Antibody Fv variants against a bacterial PC4 domain protein

The target was a bacterial protein containing a transcriptional coactivator p15 (PC4) C-terminal domain, and the sequence used may represent just one domain of it. Its site spanned strands and loops, with basic side chains alongside hydrophobic ones and exposed backbone.

Target sequence: MKQVAQLDVTDNKRLVLSIGEFRGAERVDLRQYVKVKDTDEYIPTPKGINFSAEWIDDFVKMVEKLKEN

Starting Fv: VH: EVQLVQSGAEVKKPGSSVKVSCKASGYTFTDHAISWVRQAPGQGLEWMGVIIPKIDETNYAQKFQGRVTITADESTSTAYMELSSLRSEDTAVYYCAREKSSNYPEILYWGQGTLVTVSS VL: NFMLTQPHSVSESPGKTVTISCTRSSGSISDDYVQWYQQRPGSAPTTVIYEDSKRFSGVPDRFSGSIDSSSNSASLTISGLKTEDEADYYCQSADPNTWGAVFGGGTKLTVL

This is the structural model for those sequences.
């Protein structure tokens, strides 16, 4: 998975947006990463979503609805 | 050689708790997630939850949320699963299992299993 | 959230070939890796196939795994069937969102 963007939530937690290939199909992953104590390393956690890249446009449209509030 | 050695069989009363241990050896403990899977008599395999020891993060199956606690002690290379408010339907063999990595549930190595019997 | 459905039992004669299916209820079987486990009575499961088609260490090449997107299923194929292959077989896939493991219901293989 290649990191596309991140949001630093706290000093030790990130929300990481990634894209990559799984068996010839492109996947998007949006996931919490947590810093390993006393390092600069962040590793992913079970808190996230993973979906087909074919849904990227639909996902963007869904997220844009947040601006209507 | 990767080995997962579990604690011995237990007999418990309804309403009590059980804590099963899983001592890992033959690999770097924090490099791999540990899952817990149970099997009731004559039934199939049921995933309960997972721990990532390096960051102490867990994920539990919805069925067990609120009753299961999975922990790890890096200093002893041991994972634990505690199940509370036991009922007769919790009678099962409980397995710990090592995953291929810390990032995706590909269970590759299994402990020997721990029989927990819940009876009045 | 999805289920993996396996036939309850299959049987075949020694020397023949058997195929055990594992059908995914929703989403694509191709979206996640499939593992296969063998469990003999009274024993812990052991890994036979991982990542759809890779044999685990020590597993004979007469065991093979495959994916069929058109039927939304995975298959474990055992050729040259031996009496020692009599066991329960489970497929396992994953929820890529939460990394939860999902097991099939299991298949009892009888070698007659």
């Amino acid at each position: 998975m290649k990191q596309v963007a991140q949001l630093d939530v706290t000093d030790n937690k990130r929300l990481v947006l990634s894209i990559g290939e799984f068996r010839g199909a492109e996947r998007v992953d949006l996931r919490q990463y947590v810093k390993v104590k006393d390092t600069d390393e962040y590793i992913p956690t079970p808190k996230g979503i993973n979906f087909s890249a074919e849904w990227i446009d639909d996902f963007v449209k869904m997220v844009e609805k947040l601006k209507e509030n | 050689e990767v080995q997962l050695v579990q604690s011995g069989a237990e007999v418990k009363k309804p309403g009590s708790s059980v804590k099963v241990s899983c001592k890992a050896s033959g690999y770097t403990f924090t490099d791999h997630a540990i899952s817990w899977v149970r099997q009731a008599p004559g039934q199939g395999l049921e995933w309960m939850g997972v721990i990532i020891p390096k960051i102490d993060e867990t994920n539990y199956a919805q069925k067990f949320q609120g009753r299961v606690t999975i922990t790890a002690d890096e200093s002893t290379s041991t994972a634990y699963m505690e199940l509370s408010s036991l009922r007769s339907e919790d009678t099962a063999v409980y397995y710990c299992a090592r995953e291929k990595s810390s990032n995706y549930p590909e269970i590759l190595y299994w402990g020997q299993g721990t029989l927990v019997t819940v009876s009045s | 959230n999805f289920m993996l459905t396996q036939p309850h039992s299959v049987s075949e004669s020694p020397g023949k070939t058997v195929t055990i299916s594992c059908t995914r209820s929703s989403g694509s079987i191709s979206d996640d890796y499939v593992q296969w486990y063998q469990q003999r009575p009274g024993s812990a499961p052991t890994t036979v196939i991982y990542e759809d088609s890779k044999r685990f260490s020590g597993v004979p090449d007469r065991f093979s795994g495959s994916i069929d997107s058109s039927s939304n299923s995975a298959s474990l194929t055992i050729s040259g069937l031996k009496t020692e292959d009599e066991a329960d077989y489970y497929c396992q896939s994953a929820d890529p969102n939460t990394w939860g493991a999902v097991f099939g219901g299991g298949t009892k293989l009888t070698v007659l």

Everything said here about structure and binding was drawn from computed models, with nothing measured. Numbering runs sequentially along each chain; binder residues are marked VH or VL, and the rest belong to the target.

In the starting model, CDR-H2 lay against target V34, V36, I43 and T45 to K47, while CDR-H3 reached P44. CDR-L1 and CDR-L2 met F22, R23 and R27, and CDR-L3 covered R31, P44 to P46, I49 and N50. Each design was made from and compared with the reference, meaning the best design so far, initially the starting Fv.

1. Two VL swaps, Y to K at position 33 and D to T at position 52, gave a far poorer predicted binder. In the reference, VL Y33 rested against target F22 and R23, and VL D52 formed a salt bridge with R23. The variant could not be placed reliably, so its contacts were unknown. Removing an acid and adding a base beside an arginine may have been unfavorable.

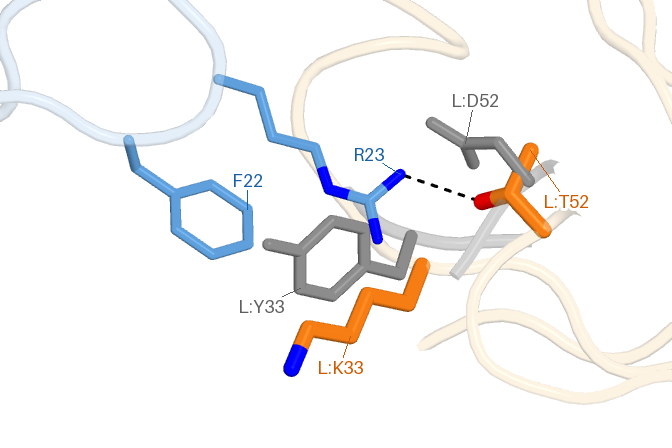
VL Y to K at position 33 and D to T at position 52, with old side chains gray, new ones orange, and target F22 and R23 blue. Dashes in these pictures mark polar contacts in a single prediction; the text goes by what most predictions agree on, which may be fewer bonds.

2. With Y to A at VL position 33, predicted affinity was about the same, and the reference stayed. Alanine lost the ring's packing against F22 and only grazed R23, and VL D32 lost its backbone hydrogen bond to R23. VH Y104 now lay against F22, which may have compensated.

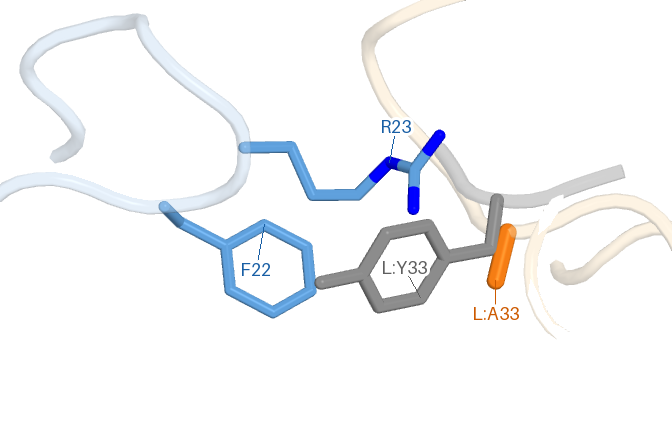
VL Y to A at position 33, beside target F22 and R23.

3. Swapping P to L at VL position 96 and N to D at VL position 97 left computed binding essentially level, and neither swap was kept. Leucine preserved the proline's backbone hydrogen bond to R31 and its packing against N50. Aspartate gave up the asparagine's contacts with R31 and I49 but still hydrogen-bonded to the N50 backbone, plausibly because the two side chains are alike in shape and both polar.

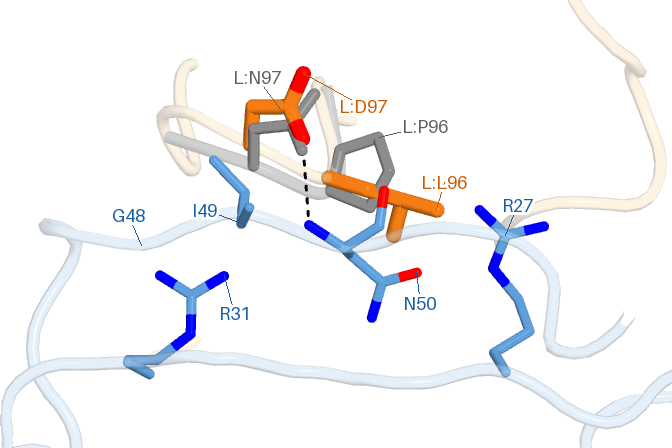
VL P to L at position 96 and N to D at position 97, with target R31, I49 and N50.

4. Computed binding went down with P to A at VL position 96 and T to A at VL position 98. VL A96 kept the backbone bond to R31 but no longer reached N50, and position 98 lost a faint contact with P46. Between them, VL N97 let go of R31 and I49. The smaller residues may have loosened CDR-L3, though their effects could not be separated.

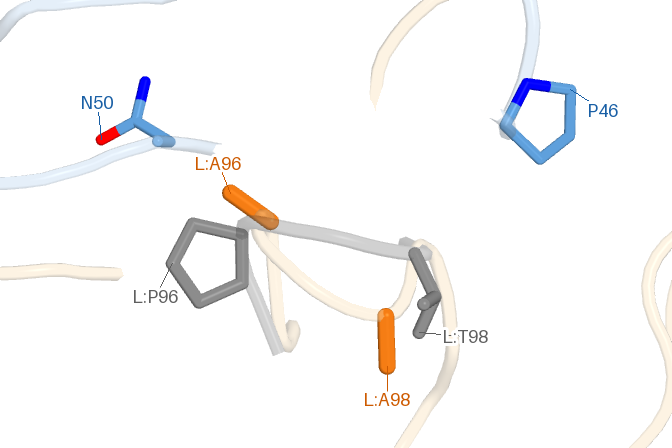
VL P to A at position 96 and T to A at position 98, near target P46 and N50.

5. A single swap, D to S at VL position 32, produced a better predicted binder, which became the reference. Both residues made a backbone hydrogen bond to R23. Nearby, VL I29 gained such a bond to R23, while VL Y33 stopped packing against it. The small neutral side chain may have let CDR-L1 settle differently, and an acid near an arginine was evidently no automatic advantage.

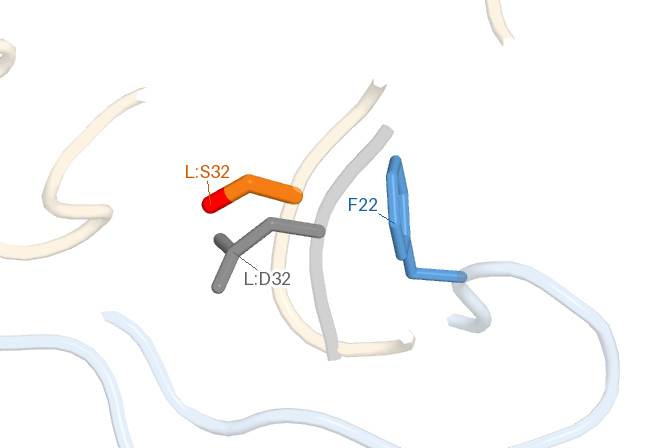
VL D to S at position 32, with target F22.

6. Predicted affinity was higher after S to N at VH position 102 and G to D at VL position 100, and both swaps were carried forward. The serine had brushed I43, and the asparagine brushed I43 and P44. VL position 100 had no consistent contact with the target before or after. These contacts did not explain the gain or show which swap supplied it.

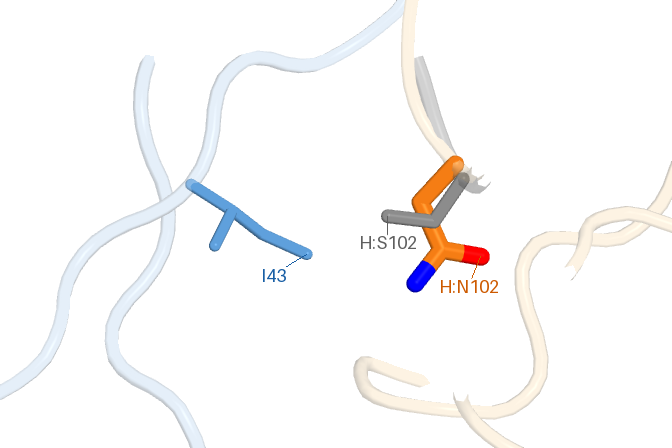
VH S to N at position 102, near target I43.

7. The design combining Y to K at VH position 104 with T to N at VL position 98 was a better predicted binder and took over as the reference. Neither residue at VH position 104 engaged the target steadily, and both at VL position 98 only skimmed P46 and G48. VL I29 lost its backbone bond to R23. Again the contacts offered no clear cause.

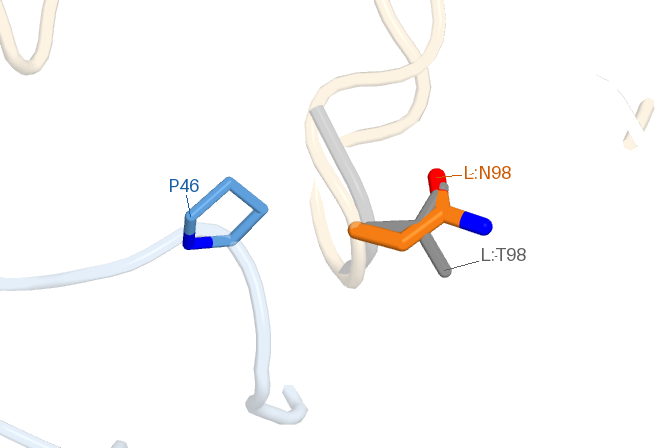
VL T to N at position 98, beside target P46.

8. With I to D at VH position 55 and D to Q at VL position 31, computed binding went down sharply. The isoleucine had covered V34, V36 and I43, whereas aspartate missed V36 and put a charge against the other two. Glutamine lay against R27 but could not keep the salt bridge. Burying an acid on a hydrophobic patch and losing an ion pair were both plausible costs.

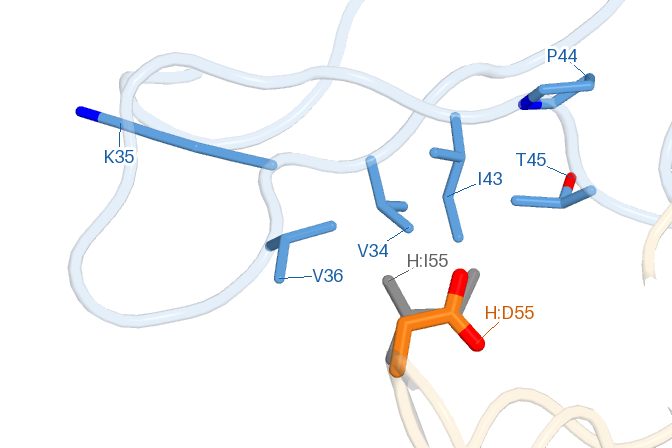
VH I to D at position 55, with target V34, V36 and I43.

9. Two VL swaps, D to K at position 31 and P to L at position 96, made predicted affinity much lower. The salt bridge to R27 gave way to a positive charge close to that arginine, and VH E57 came away from T45. Leucine kept the proline's contacts, as in design 3, so charge repulsion was the likelier cause, although it was not tested alone.

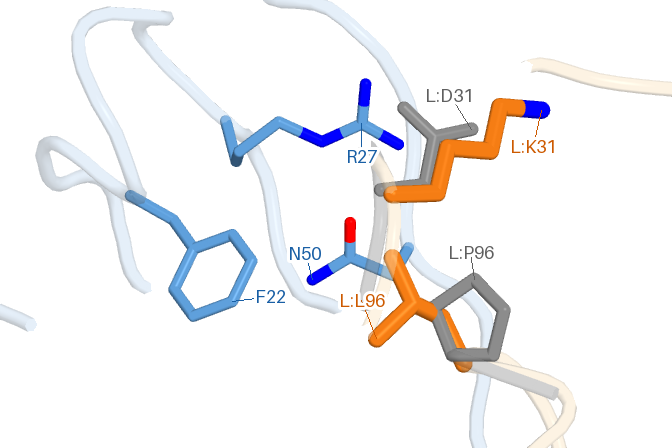
VL D to K at position 31 and P to L at position 96, with target F22, R27 and N50.

10. On its own, N to V at VL position 97 yielded a far poorer predicted binder. Valine retained the backbone bond to R31 but lost the packing against I49 and the hydrogen bond to the N50 backbone. The VL D31 salt bridge and the VL P96 contact with N50 also disappeared. Valine has no polar side-chain atoms, and the contrast with aspartate in design 3 suggested that bonding to N50 helped anchor the loop.

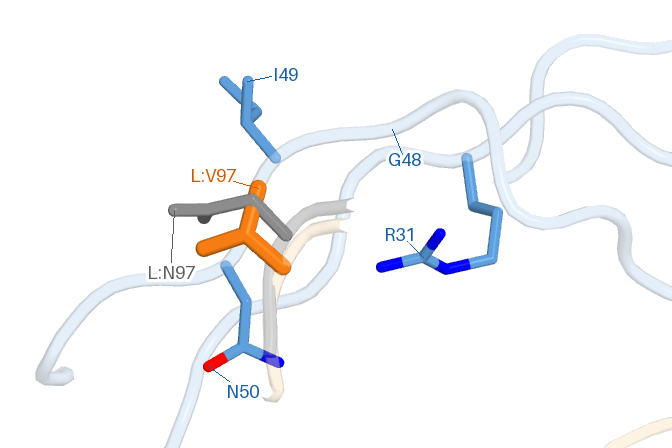
VL N to V at position 97, among target R31, G48, I49 and N50.

11. Computed binding held steady with S to E at VL position 30, and the swap was not retained. In the reference, serine made only glancing contact with F22 and R23. Glutamate formed a backbone hydrogen bond to R23 but no salt bridge, so its charge appeared to go unused.

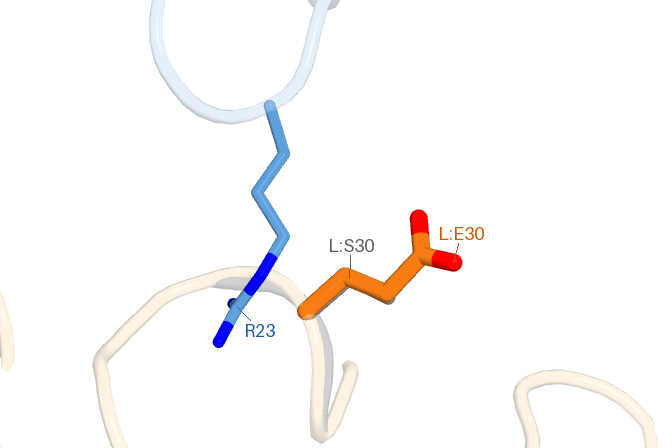
VL S to E at position 30, next to target R23.

12. Pairing I to D at VH position 52 with Y to A at VL position 33 lowered predicted affinity greatly. The isoleucine had sat against P46, while aspartate left it and merely grazed I43. Alanine lost firm contact with F22, and VH E57 lost T45. Since the alanine swap had been tolerated in design 2, albeit in an earlier reference, suspicion fell mainly on removing the nonpolar partner of P46.

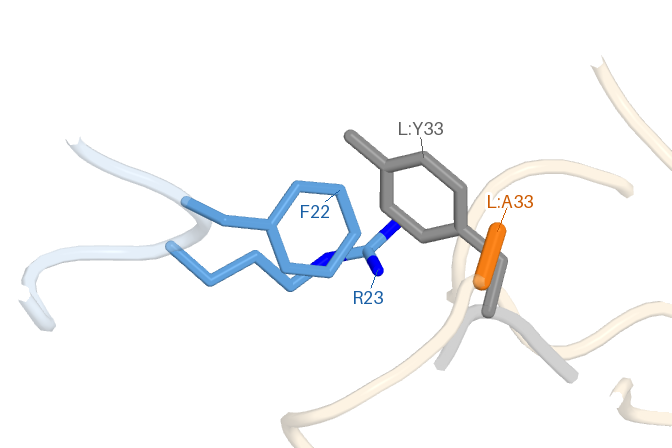
VL Y to A at position 33, with target F22 and R23.

13. The swap D to E at VL position 31 gave a comparable predicted binder, so the reference kept aspartate. Both acids formed the salt bridge with R27. Read alongside designs 8 and 9, this suggested that negative charge mattered more here than side-chain length.

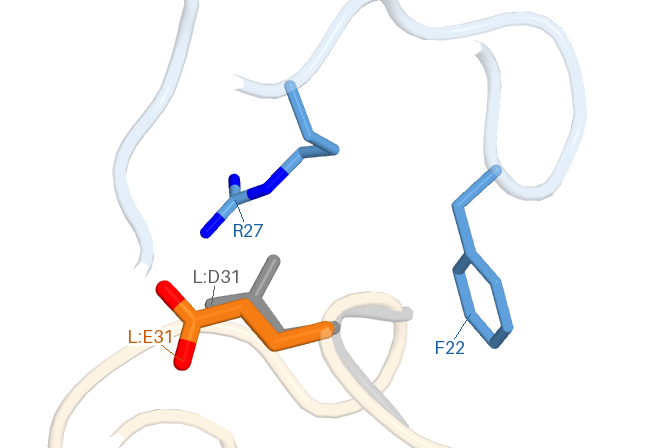
VL D to E at position 31, near target F22 and R27.

14. After S to D at VL position 32 and P to L at VL position 96, computed binding fell steeply. Serine in this reference only brushed F22, and aspartate restored a backbone bond to R23. Leucine held the proline's contacts, but neighboring VL N97 lost R31 and I49. The drop agreed with the preference for serine in design 5, though leucine may have contributed by disturbing CDR-L3.

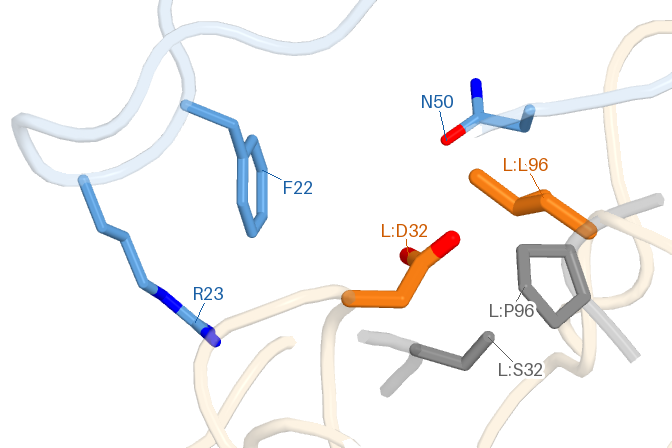
VL S to D at position 32 and P to L at position 96, with target F22, R23 and N50.

15. The design with I to F at VH position 55 and N to F at VL position 98 was a much poorer predicted binder. The isoleucine had fitted against V34, V36 and I43, and the asparagine had lightly touched P46 and G48. No dependable model of the new complex emerged, so crowding by either aromatic ring remained only a possibility.

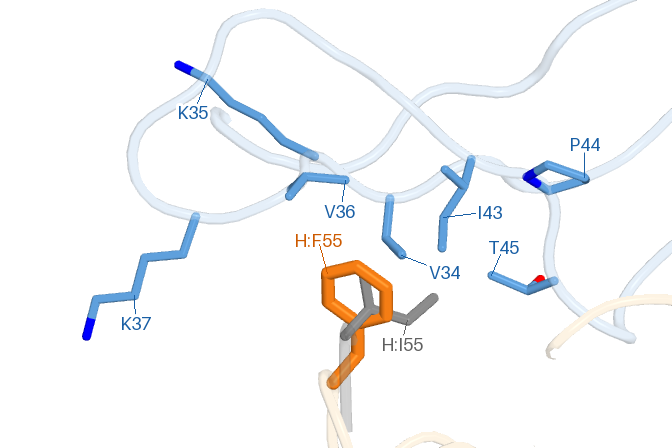
VH I to F at position 55, beside target V34, V36 and I43.

16. Predicted affinity hardly moved with A to S at VH position 33 and S to G at VL position 30, and neither swap was adopted. VH position 33 made no lasting target contact in either form. Glycine replaced the serine's light contacts with a backbone bond to R23, as glutamate had done, suggesting that the side chain at VL position 30 mattered little.

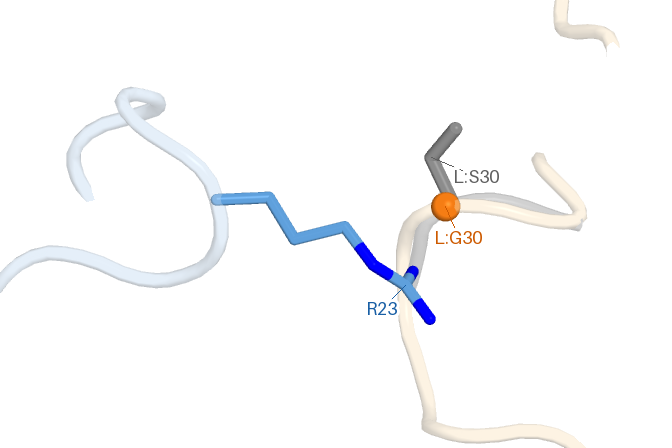
VL S to G at position 30, with target R23.

17. Computed binding went far down with N to P at VL position 97 and W to Q at VL position 99. Proline touched N50 but lost the hydrogen bonds to R31 and N50 and the contact with I49. The tryptophan had spread across R31, P44, T45 and P46, whereas glutamine reached only P46. Proline cannot donate a hydrogen bond and glutamine lacks a broad ring, so either could have been responsible.

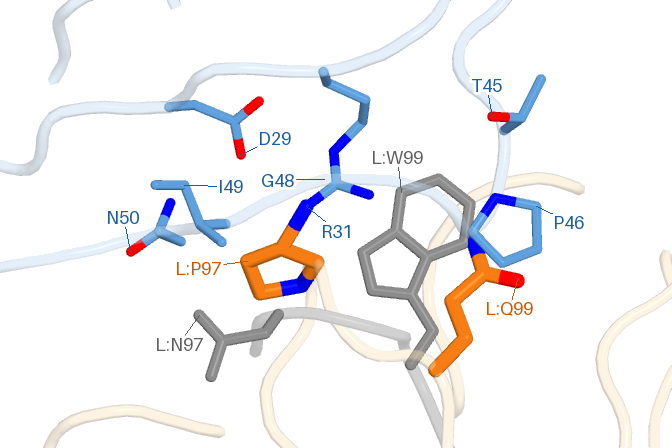
VL N to P at position 97 and W to Q at position 99, with target R31, T45, P46, I49 and N50.

18. Swapping N to F at VH position 103 and N to A at VL position 97 gave a poorer predicted binder. Phenylalanine lay against P44, as asparagine had. Alanine kept the R31 backbone bond and the I49 contact but lacked the hydrogen bond to N50. That loss fitted the other results at VL position 97, although a cost from phenylalanine could not be excluded.

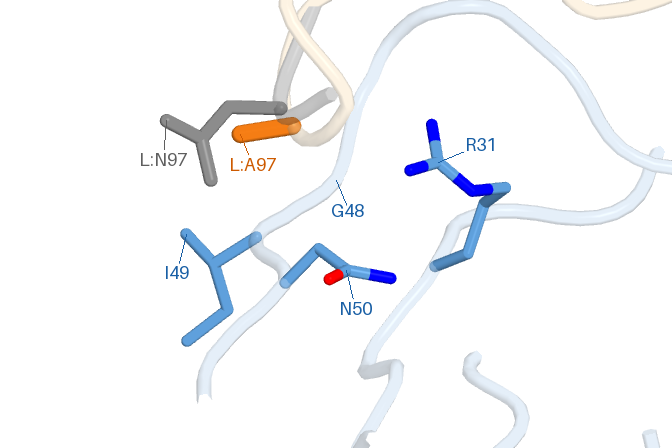
VL N to A at position 97, near target R31, G48, I49 and N50.

Design 7 was the best overall, a far better predicted binder than the starting Fv, with a confidently modelled interface. In VH it carried S to N at position 102 and Y to K at position 104. In VL it carried D to S at position 32, T to N at position 98 and G to D at position 100.

Final Fv: VH: EVQLVQSGAEVKKPGSSVKVSCKASGYTFTDHAISWVRQAPGQGLEWMGVIIPKIDETNYAQKFQGRVTITADESTSTAYMELSSLRSEDTAVYYCAREKSNNKPEILYWGQGTLVTVSS VL: NFMLTQPHSVSESPGKTVTISCTRSSGSISDSYVQWYQQRPGSAPTTVIYEDSKRFSGVPDRFSGSIDSSSNSASLTISGLKTEDEADYYCQSADPNNWDAVFGGGTKLTVL

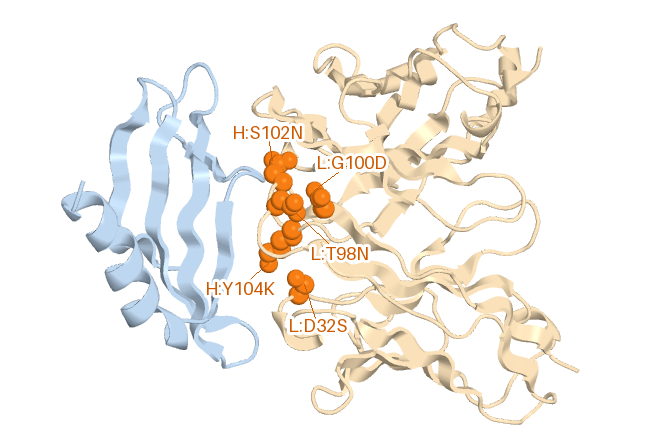
The whole final complex, with the target pale blue, the binder pale orange and side chains that differ from the start as orange spheres.

The predictions favored a binder that matched each part of the site. On the hydrophobic side, that meant aliphatic VH I52 against P46, VH I55 against V34, V36 and I43, and the broad ring of VL W99 over R31 and P44 to P46. On the basic side, it meant an acid of either length at VL position 31 for R27, with VL D52 facing R23. Most of these preferences were inferred from paired swaps. Single swaps supported serine over aspartate at VL position 32 and a small polar residue, able to bond to the N50 backbone, at VL position 97. VL position 30 was permissive, and VL position 33 tolerated alanine.

The models argued against acids on the hydrophobic patch, a positive charge beside R27, nonpolar residues at VL position 97, and bulky rings placed together at VH position 55 and VL position 98. They favored keeping the central contacts while varying polar residues at the rim, where predicted affinity rose for reasons the contacts left largely unexplained.